# Mutating a minibinder against N-alpha-acetyltransferase 40

The target is N-alpha-acetyltransferase 40 from Nosema bombycis.

Target sequence: MIQIIKPNLNIKKWAIDLVVNNMKIYNKTPFLRYAKSKSINNPENIFLINYVDSSEFSYNAFATVRIINNILYIYEIHVESTARNKGIGSDLIKCIKNHYTNVNQIVLYVHKKNTRGIEFYKRNEFIINNEAKCDHKYHEMVFTMN

Starting binder: MVTLTLADGRTAEMPEDQFNSLLPEQQQMLRDFAEKMVVNPEWIEEDDDGEPFIELQIPGDDGGKPQFAIIRLKDP

Predicted complex (target, then binder):
Amino acid sequence: MIQIIKPNLNIKKWAIDLVVNNMKIYNKTPFLRYAKSKSINNPENIFLINYVDSSEFSYNAFATVRIINNILYIYEIHVESTARNKGIGSDLIKCIKNHYTNVNQIVLYVHKKNTRGIEFYKRNEFIINNEAKCDHKYHEMVFTMN
Amino acid sequence: MVTLTLADGRTAEMPEDQFNSLLPEQQQMLRDFAEKMVVNPEWIEEDDDGEPFIELQIPGDDGGKPQFAIIRLKDP
Repeated sequence: MIQIIKPNLNIKKWAIDLVVNNMKIYNKTPFLRYAKSKSINNPENIFLINYVDSSEFSYNAFATVRIINNILYIYEIHVESTARNKGIGSDLIKCIKNHYTNVNQIVLYVHKKNTRGIEFYKRNEFIINNEAKCDHKYHEMVFTMN
Repeated sequence: MVTLTLADGRTAEMPEDQFNSLLPEQQQMLRDFAEKMVVNPEWIEEDDDGEPFIELQIPGDDGGKPQFAIIRLKDP
């Protein structure tokens, strides 16, 4: 069950750990945890969480997004390893698309070595933007709203 | 150029305009890196000319785009 929330401290800690664990194989630079902590703690985030059930005690996936100048940016989208391949990531994308119908496009950045993530975004109709100015290690991917 | 002397005697360098665009917190992170951090060899990359550098991931993104400070390494 996906909800938009104001995350408490425990949810933020869990989200930071999940991001760092998922990203450390691609990104070995110093200060990864610090940068992700600052990003997840940013009060401008729209924070989406997937609760395991209606009790809302257990959660296994989250996303953070922000809307800037009619563009929705996905800052983070992550699913716990034990919960992958159950469509939860696609459900988060669908929730974002259905809830925020007034944006012109959805934009995200994904590490070039994260081939599983790139294929996931392609299945969700994101396209690599080859004209984007970005770090040589990352792709910009775009979904254009109709 | 802004220069910092690392604990192992190497010099870390960054363009002055890039350093000045950082928030004071980010500037302090770079100083702490120079004074206190043991450099992990896995952090060191080479540019097209073979010159060593480290990317430091910093907060403050542009639409979720990862941001990096580039530190060039020189022998003393």

None of these binders has been made or tested; all structures and binding effects are predictions.

## L56Y and D61V

Q: Which way does predicted binding move with L56Y and D61V?

A: Sharply downward, so the starting design remains the incumbent, the best so far. Its L56 rests on target P30 and F31, and its D61 forms a salt bridge with target R66. The mutant cannot be placed reliably, perhaps because of crowding, the lost charge or both.

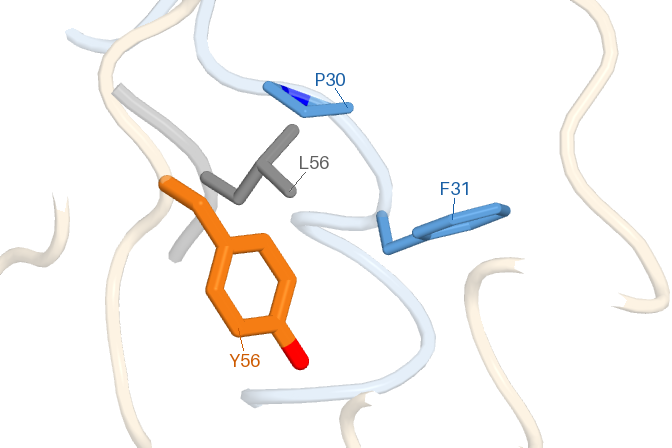
L56Y beside target P30 and F31, with the old side chain gray, the new one orange and target residues blue. Only one of the repeated predictions is pictured each time, with dashes for its possible hydrogen bonds; the discussion ignores those that don't recur across predictions.

## Q57E and G63I

Q: For Q57E with G63I, what is the direction of any predicted change?

A: Binding deteriorates greatly, leaving no dependable pose. The incumbent's Q57 hydrogen-bonds to target N27 and pairs backbones with P30, while its loop residue G63 grazes target tyrosines. Glutamate trades a hydrogen-bond donor for a charge, which may be costly, though isoleucine could also contribute.

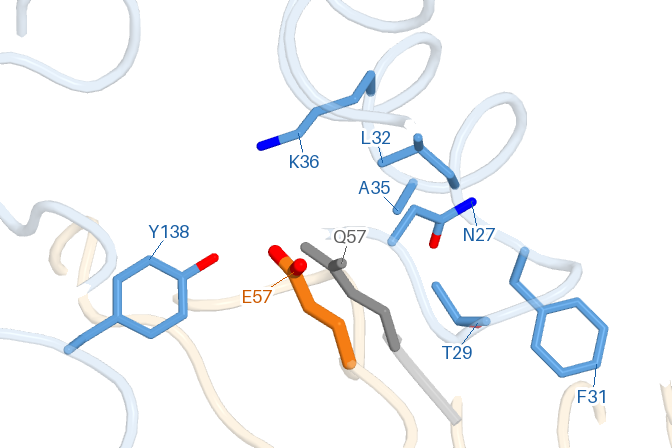
Q57E amid target residues including N27, T29 and A35.

## E25Y and F68Y

Q: After E25Y and F68Y, is the binder expected to attach better?

A: No, less well. On the binder's second helix, Y25 touches target Y34 and K38 but loses glutamate's hydrogen bond and salt bridge to them. On its fifth strand, Y68 keeps target Y138 but exchanges T29 and D135 for H136. The new packing apparently fails to cover the losses.

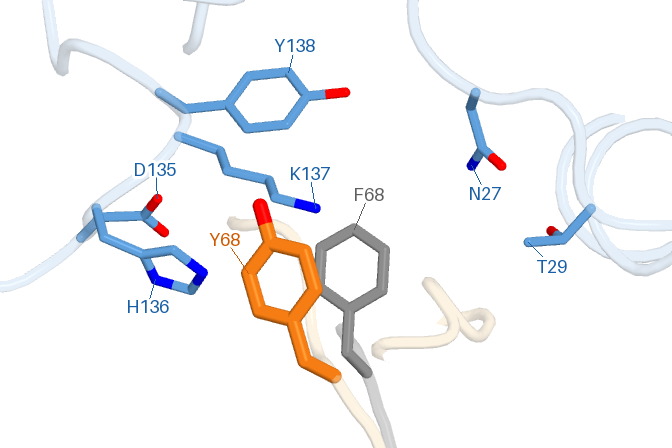
F68Y near target T29, D135, H136 and Y138.

## L56F and K65P

Q: Where do L56F and K65P take predicted binding?

A: Downward. Binder F56 still meets target P30 and F31, but neighboring Q57 loses its hydrogen bonds to target N27 and P30. In the binder's loop, P65 keeps target Y109 while giving up C134 and a bond to the K133 backbone. Either set of losses could matter.

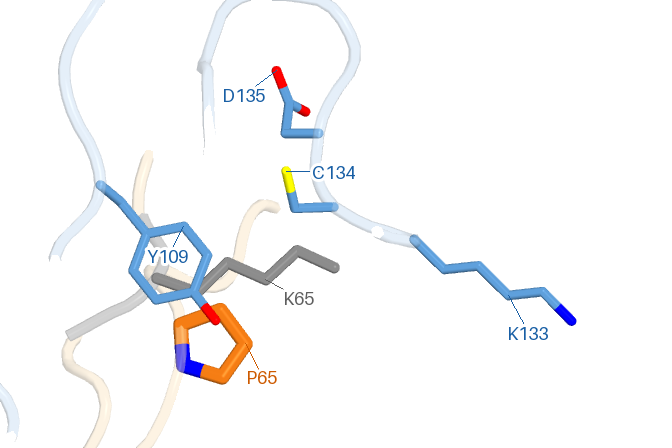
K65P alongside target Y109, K133 and C134.

## K65V and F68I

Q: How does modelled binding change in the K65V, F68I mutant?

A: It falls steeply, and the binder's placement becomes uncertain. The incumbent's K65 reaches target Y109, K133 and C134, while its F68 lies against T29, D135 and Y138. Shorter, branched side chains may not span those gaps.

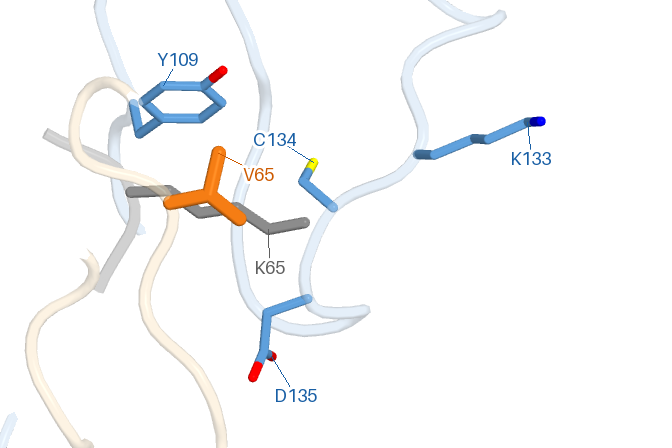
K65V with target Y109, K133 and C134.

## G63V and K65Y

Q: Do G63V and K65Y give a tighter predicted fit?

A: No, a far weaker one, with no trustworthy pose. Binder G63 only brushes target Y73, Y75 and Y109, but valine may restrict the loop's shape. Tyrosine at binder position 65 may also be unable to reproduce lysine's bond to the target K133 backbone.

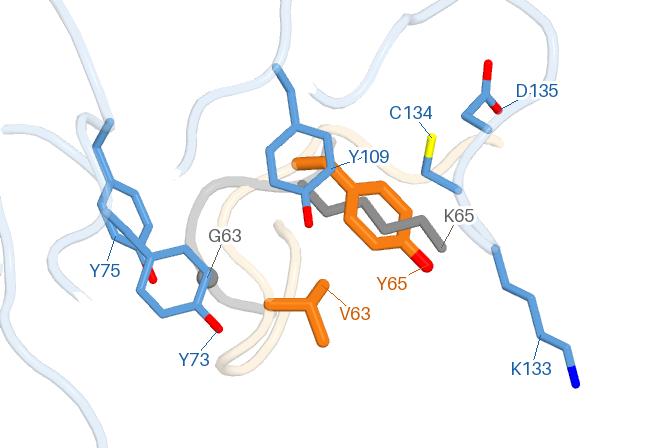
K65Y and G63V near target Y73, Y75, Y109 and K133.

## G64L and P66I

Q: In which direction do G64L and P66I shift computed binding?

A: Far downward, and no convincing complex emerges. In the incumbent's loop, G64 skims target Y75 and Y109, and P66 sits against Y109 and Y138. Glycine and proline both help chains turn, so replacing them together plausibly distorts this stretch.

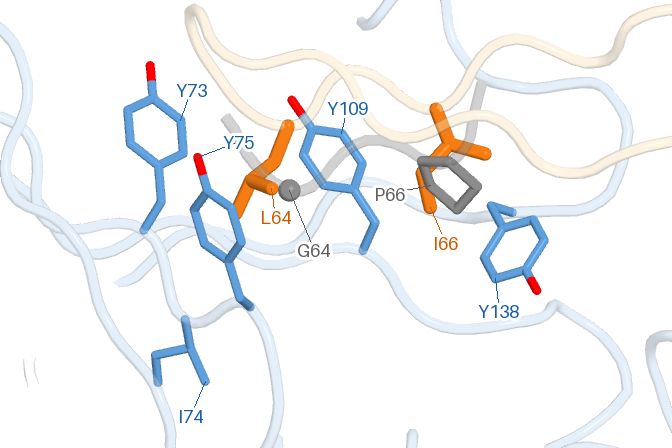
G64L and P66I beside target Y75, Y109 and Y138.

## E25G and E45P

Q: What change in binding is predicted for E25G with E45P?

A: A large decline, without a reliable pose. The mutations remove the charges behind two salt bridges, binder E25 to target K38 and binder E45 to target K137. Glycine in a helix and proline in a strand could also unsettle the fold.

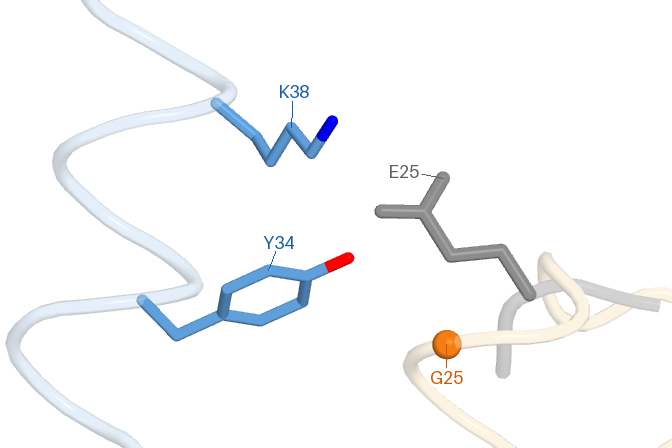
E25G near target Y34 and K38, with the mutant overlaid on the incumbent's pose.

## F33Y and E45A

Q: With F33Y and E45A, is the binder predicted to hold on better?

A: No, it holds less well. On the binder's second helix, F33 covers target P30 and F31, whereas Y33 retains only F31. Binder A45 loses the salt bridge to target K137, and hydrogen bonds to target Y34 and P30 disappear elsewhere, so the cost may be shared.

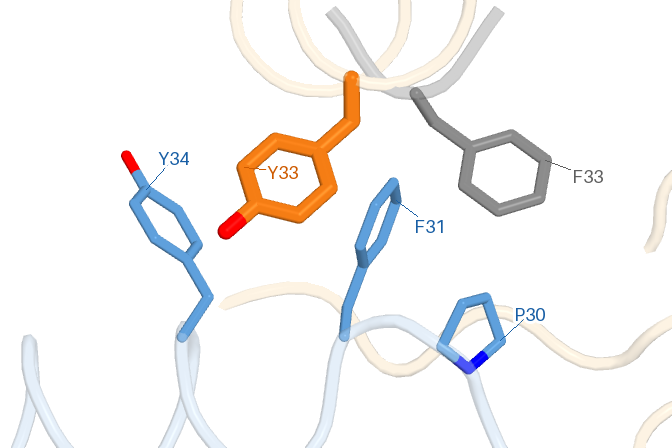
F33Y by target P30, F31 and Y34, with the old binder overlaid on the new pose.

## E51N and I58M

Q: Which way do E51N and I58M move predicted binding?

A: Nowhere much, and the starting design stays the incumbent. Binder position 51 makes no lasting target contact with either side chain. At binder position 58, isoleucine grazes target A35, and methionine adds only a faint touch on F31. Both positions seem peripheral.

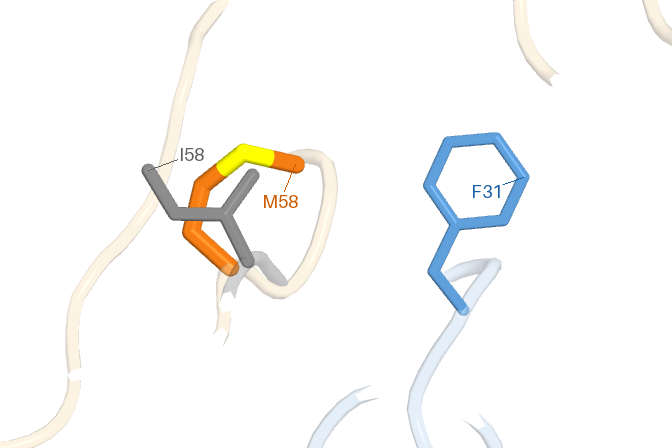
I58M next to target F31.

## E55K and I58L

Q: For E55K with I58L, what happens to modelled binding?

A: It improves, and both mutations carry forward in the new incumbent. On the binder's fourth strand, E55 pairs with target K137 but sits near the negatively charged D135. K55 gives up that pairing and turns the repulsion into a salt bridge with D135.

Binder L58 merely brushes target A35, as isoleucine does, while binder Q26 and Q57 gain packing on target Y34 and F31, respectively. Charge reversal is the likelier explanation, though neither mutation is tried alone.

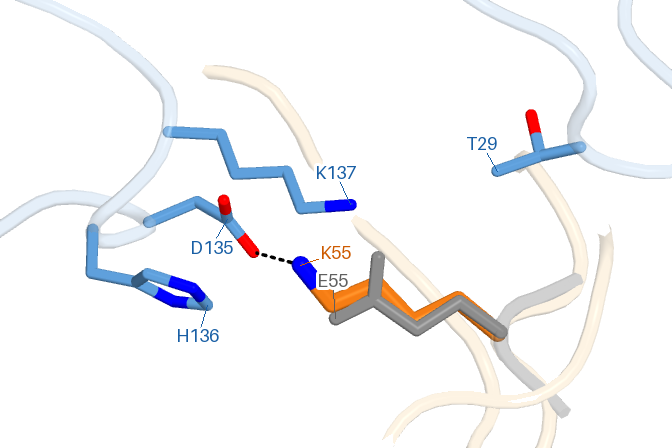
E55K facing target D135, H136 and K137.

## W43Y and G64I

Q: Are W43Y and G64I expected to strengthen attachment?

A: No, they weaken it greatly and leave the pose unresolved. The incumbent's W43, in a loop, hydrogen-bonds to the target K28 backbone and leans on P30. Tyrosine may not manage both jobs, and replacing binder G64 again risks straining its loop.

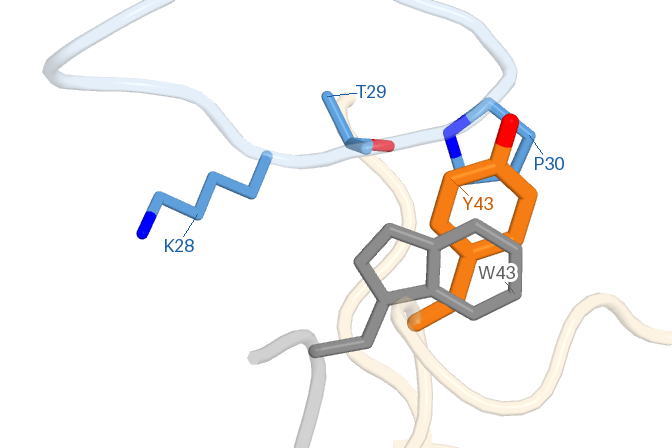
W43Y beside target K28, T29 and P30.

## Q26L and F68L

Q: Where does computed binding go with Q26L and F68L?

A: Steeply down, with no credible placement. Leucine cannot make the side-chain hydrogen bond that binder Q26 offers target Y34. At binder position 68, it removes the broad ring lying against target D135. Either loss might contribute.

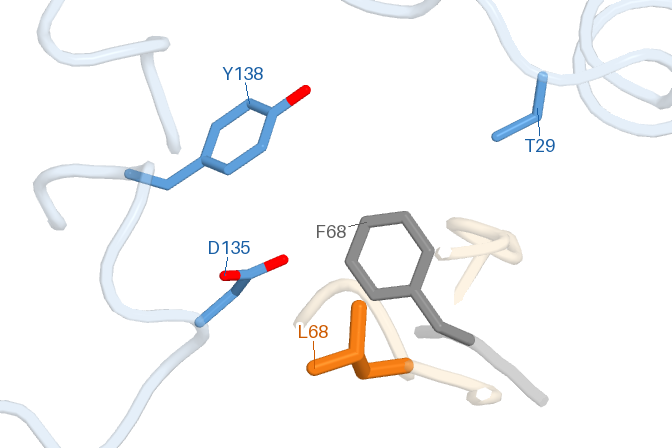
F68L with target T29, D135 and Y138.

## E25Q and K55A

Q: What is the predicted effect of E25Q with K55A?

A: Binding deteriorates badly. Binder Q25 preserves the hydrogen bond and packing with target Y34 but loses the salt bridge to K38. Binder A55 loses the bridge to target D135 and scarcely reaches T29. This suggests the charges matter, although packing around target P30 also shifts.

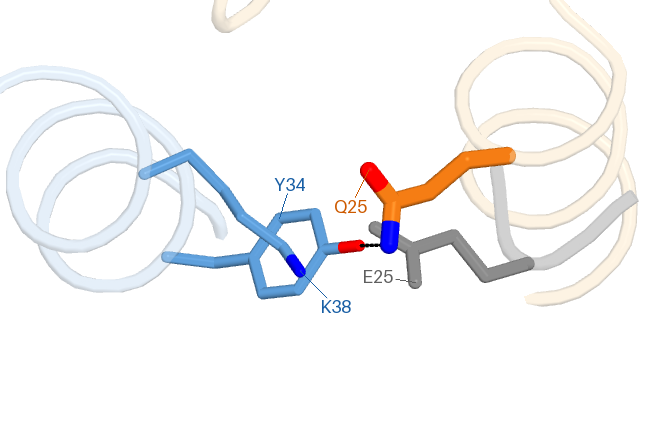
E25Q alongside target Y34 and K38.

## F33L and L56K

Q: After F33L and L56K, does the modelled binder attach better?

A: No, far less well, and its position is unclear. Binder F33 and L56 both cover the hydrophobic patch at target P30 and F31. Shrinking one and charging the other probably spoils that fit, since lysine is costly to bury.

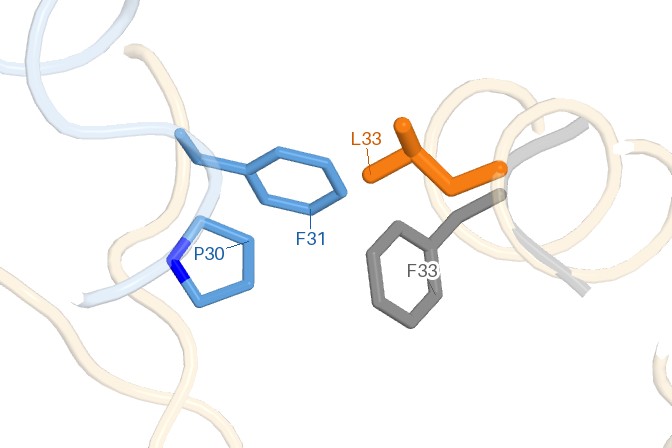
F33L near target P30 and F31, with the mutant superimposed on the incumbent's pose.

## Q26D and Q57R

Q: Which direction does predicted binding take with Q26D and Q57R?

A: Downward. Binder D26 adds a salt bridge to target K38, but neighboring E25 lets go of target Y34. Binder R57 keeps the backbone pairing with target P30, yet loses hydrogen bonds to N27 and T29 and brings positive charge near K36. Neutral glutamine appears better suited here than either charged replacement.

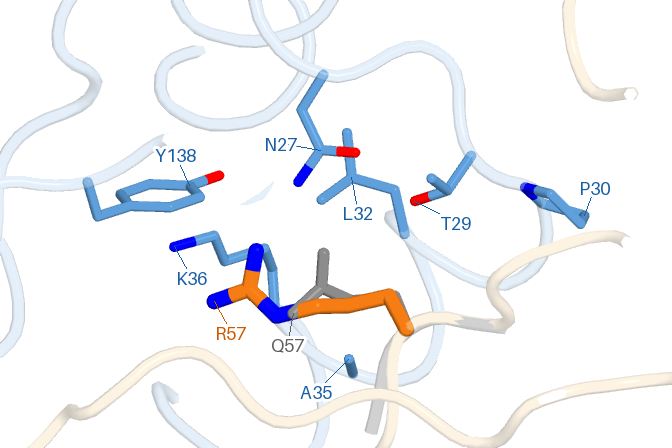
Q57R among target residues including N27, T29, P30 and K36.

## F33V and G60L

Q: How does computed binding respond to F33V with G60L?

A: It drops sharply. Binder V33 loses target P30 and hardly reaches F31, while L60 in the binder's loop gains firmer contact with target Y75. Losing the aromatic ring plausibly outweighs that gain.

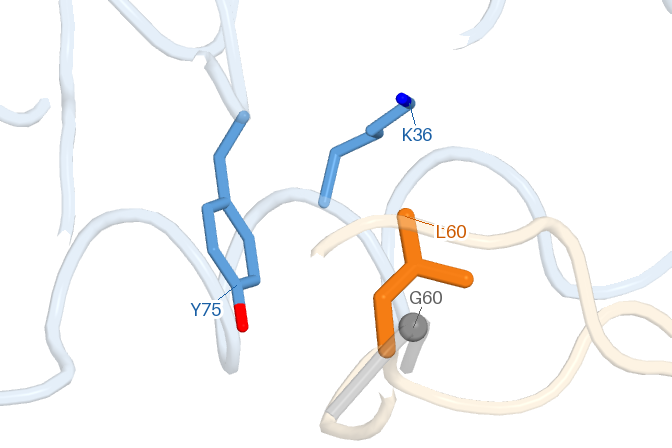
G60L near target K36 and Y75.

## F33E and K65T

Q: Is attachment predicted to improve with F33E and K65T?

A: No, it becomes much weaker. Binder E33 loses target P30 and sets a charge against hydrophobic F31, probably a poor match. Binder T65 retains target Y109 but, like proline there, misses C134 and the K133 backbone.

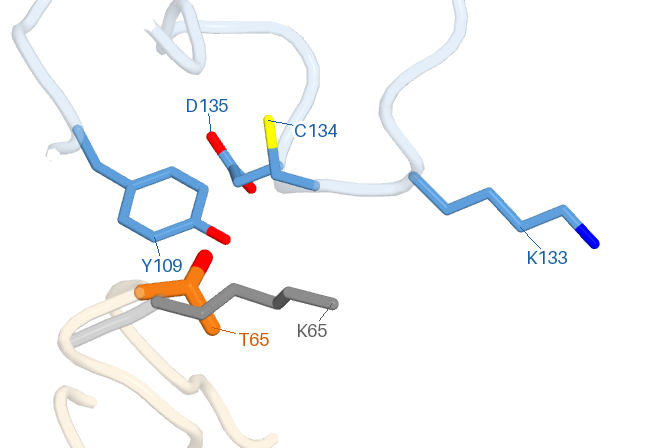
K65T beside target Y109, K133 and C134.

## G60S and G63F

Q: Which way does modelled binding move with G60S and G63F?

A: Upward, making this mutant the incumbent. Binder G63 offers only a backbone hydrogen bond to target Y75, whereas F63 lays a ring against target I68 and Y73. Binder S60 loses glycine's light touch on Y75, and binder D62 now bonds to target R66 and Y75.

The added hydrophobic packing probably helps, though serine may contribute by reshaping the loop. Unlike the isoleucine and valine tried at position 63, phenylalanine does not branch next to the backbone, which may suit this loop; those mutants, however, also differ elsewhere.

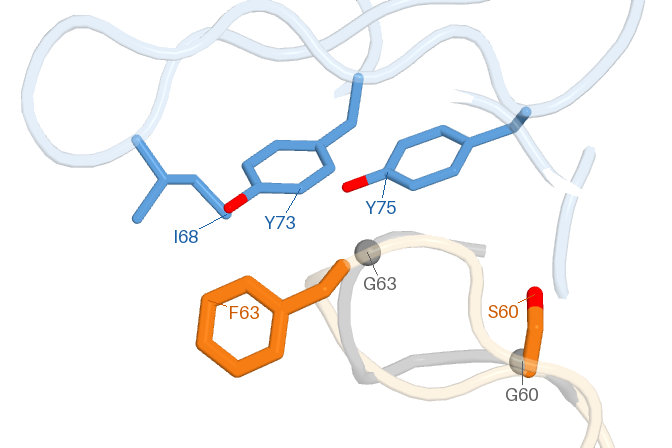
G63F and G60S with target I68, Y73 and Y75.

## E55K, I58L, G60S and G63F together

The best design carries these four mutations and is predicted to bind far better than the start, with a confidently modelled interface.

Final sequence: MVTLTLADGRTAEMPEDQFNSLLPEQQQMLRDFAEKMVVNPEWIEEDDDGEPFIKLQLPSDDFGKPQFAIIRLKDP

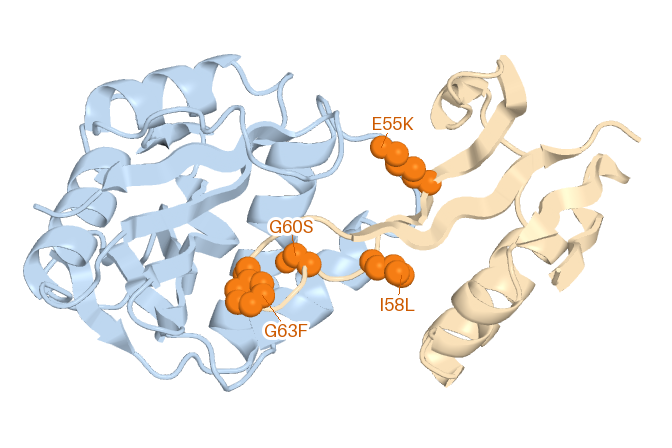
The final complex, with the target pale blue, the binder pale orange and the mutated side chains as orange spheres.

## What this target wants from a binder

The predictions favor hydrophobic cover for the target's P30 and F31 patch, supplied by binder M29, F33, W43 and L56. Beside them, a neutral Q57 hydrogen-bonds to target N27 and the P30 backbone, while binder E25, Q26 and P59 hold target Y34.

Around that center, they favor complementary charges: binder E25, E45, K55 and D62 opposite target K38, K137, D135 and R66, respectively. The preferred loop presents an aromatic F63 to target I68 and Y73, keeps a flexible G64 and reaches target K133 with the long K65. Binder P66 and F68 add rings against target Y138.

The modelled results argue against shrinking F33, adding charge at binder positions 33, 56 or 57, stripping away salt bridges or shortening K65. Because the mutations come in pairs, each single-position preference remains an inference.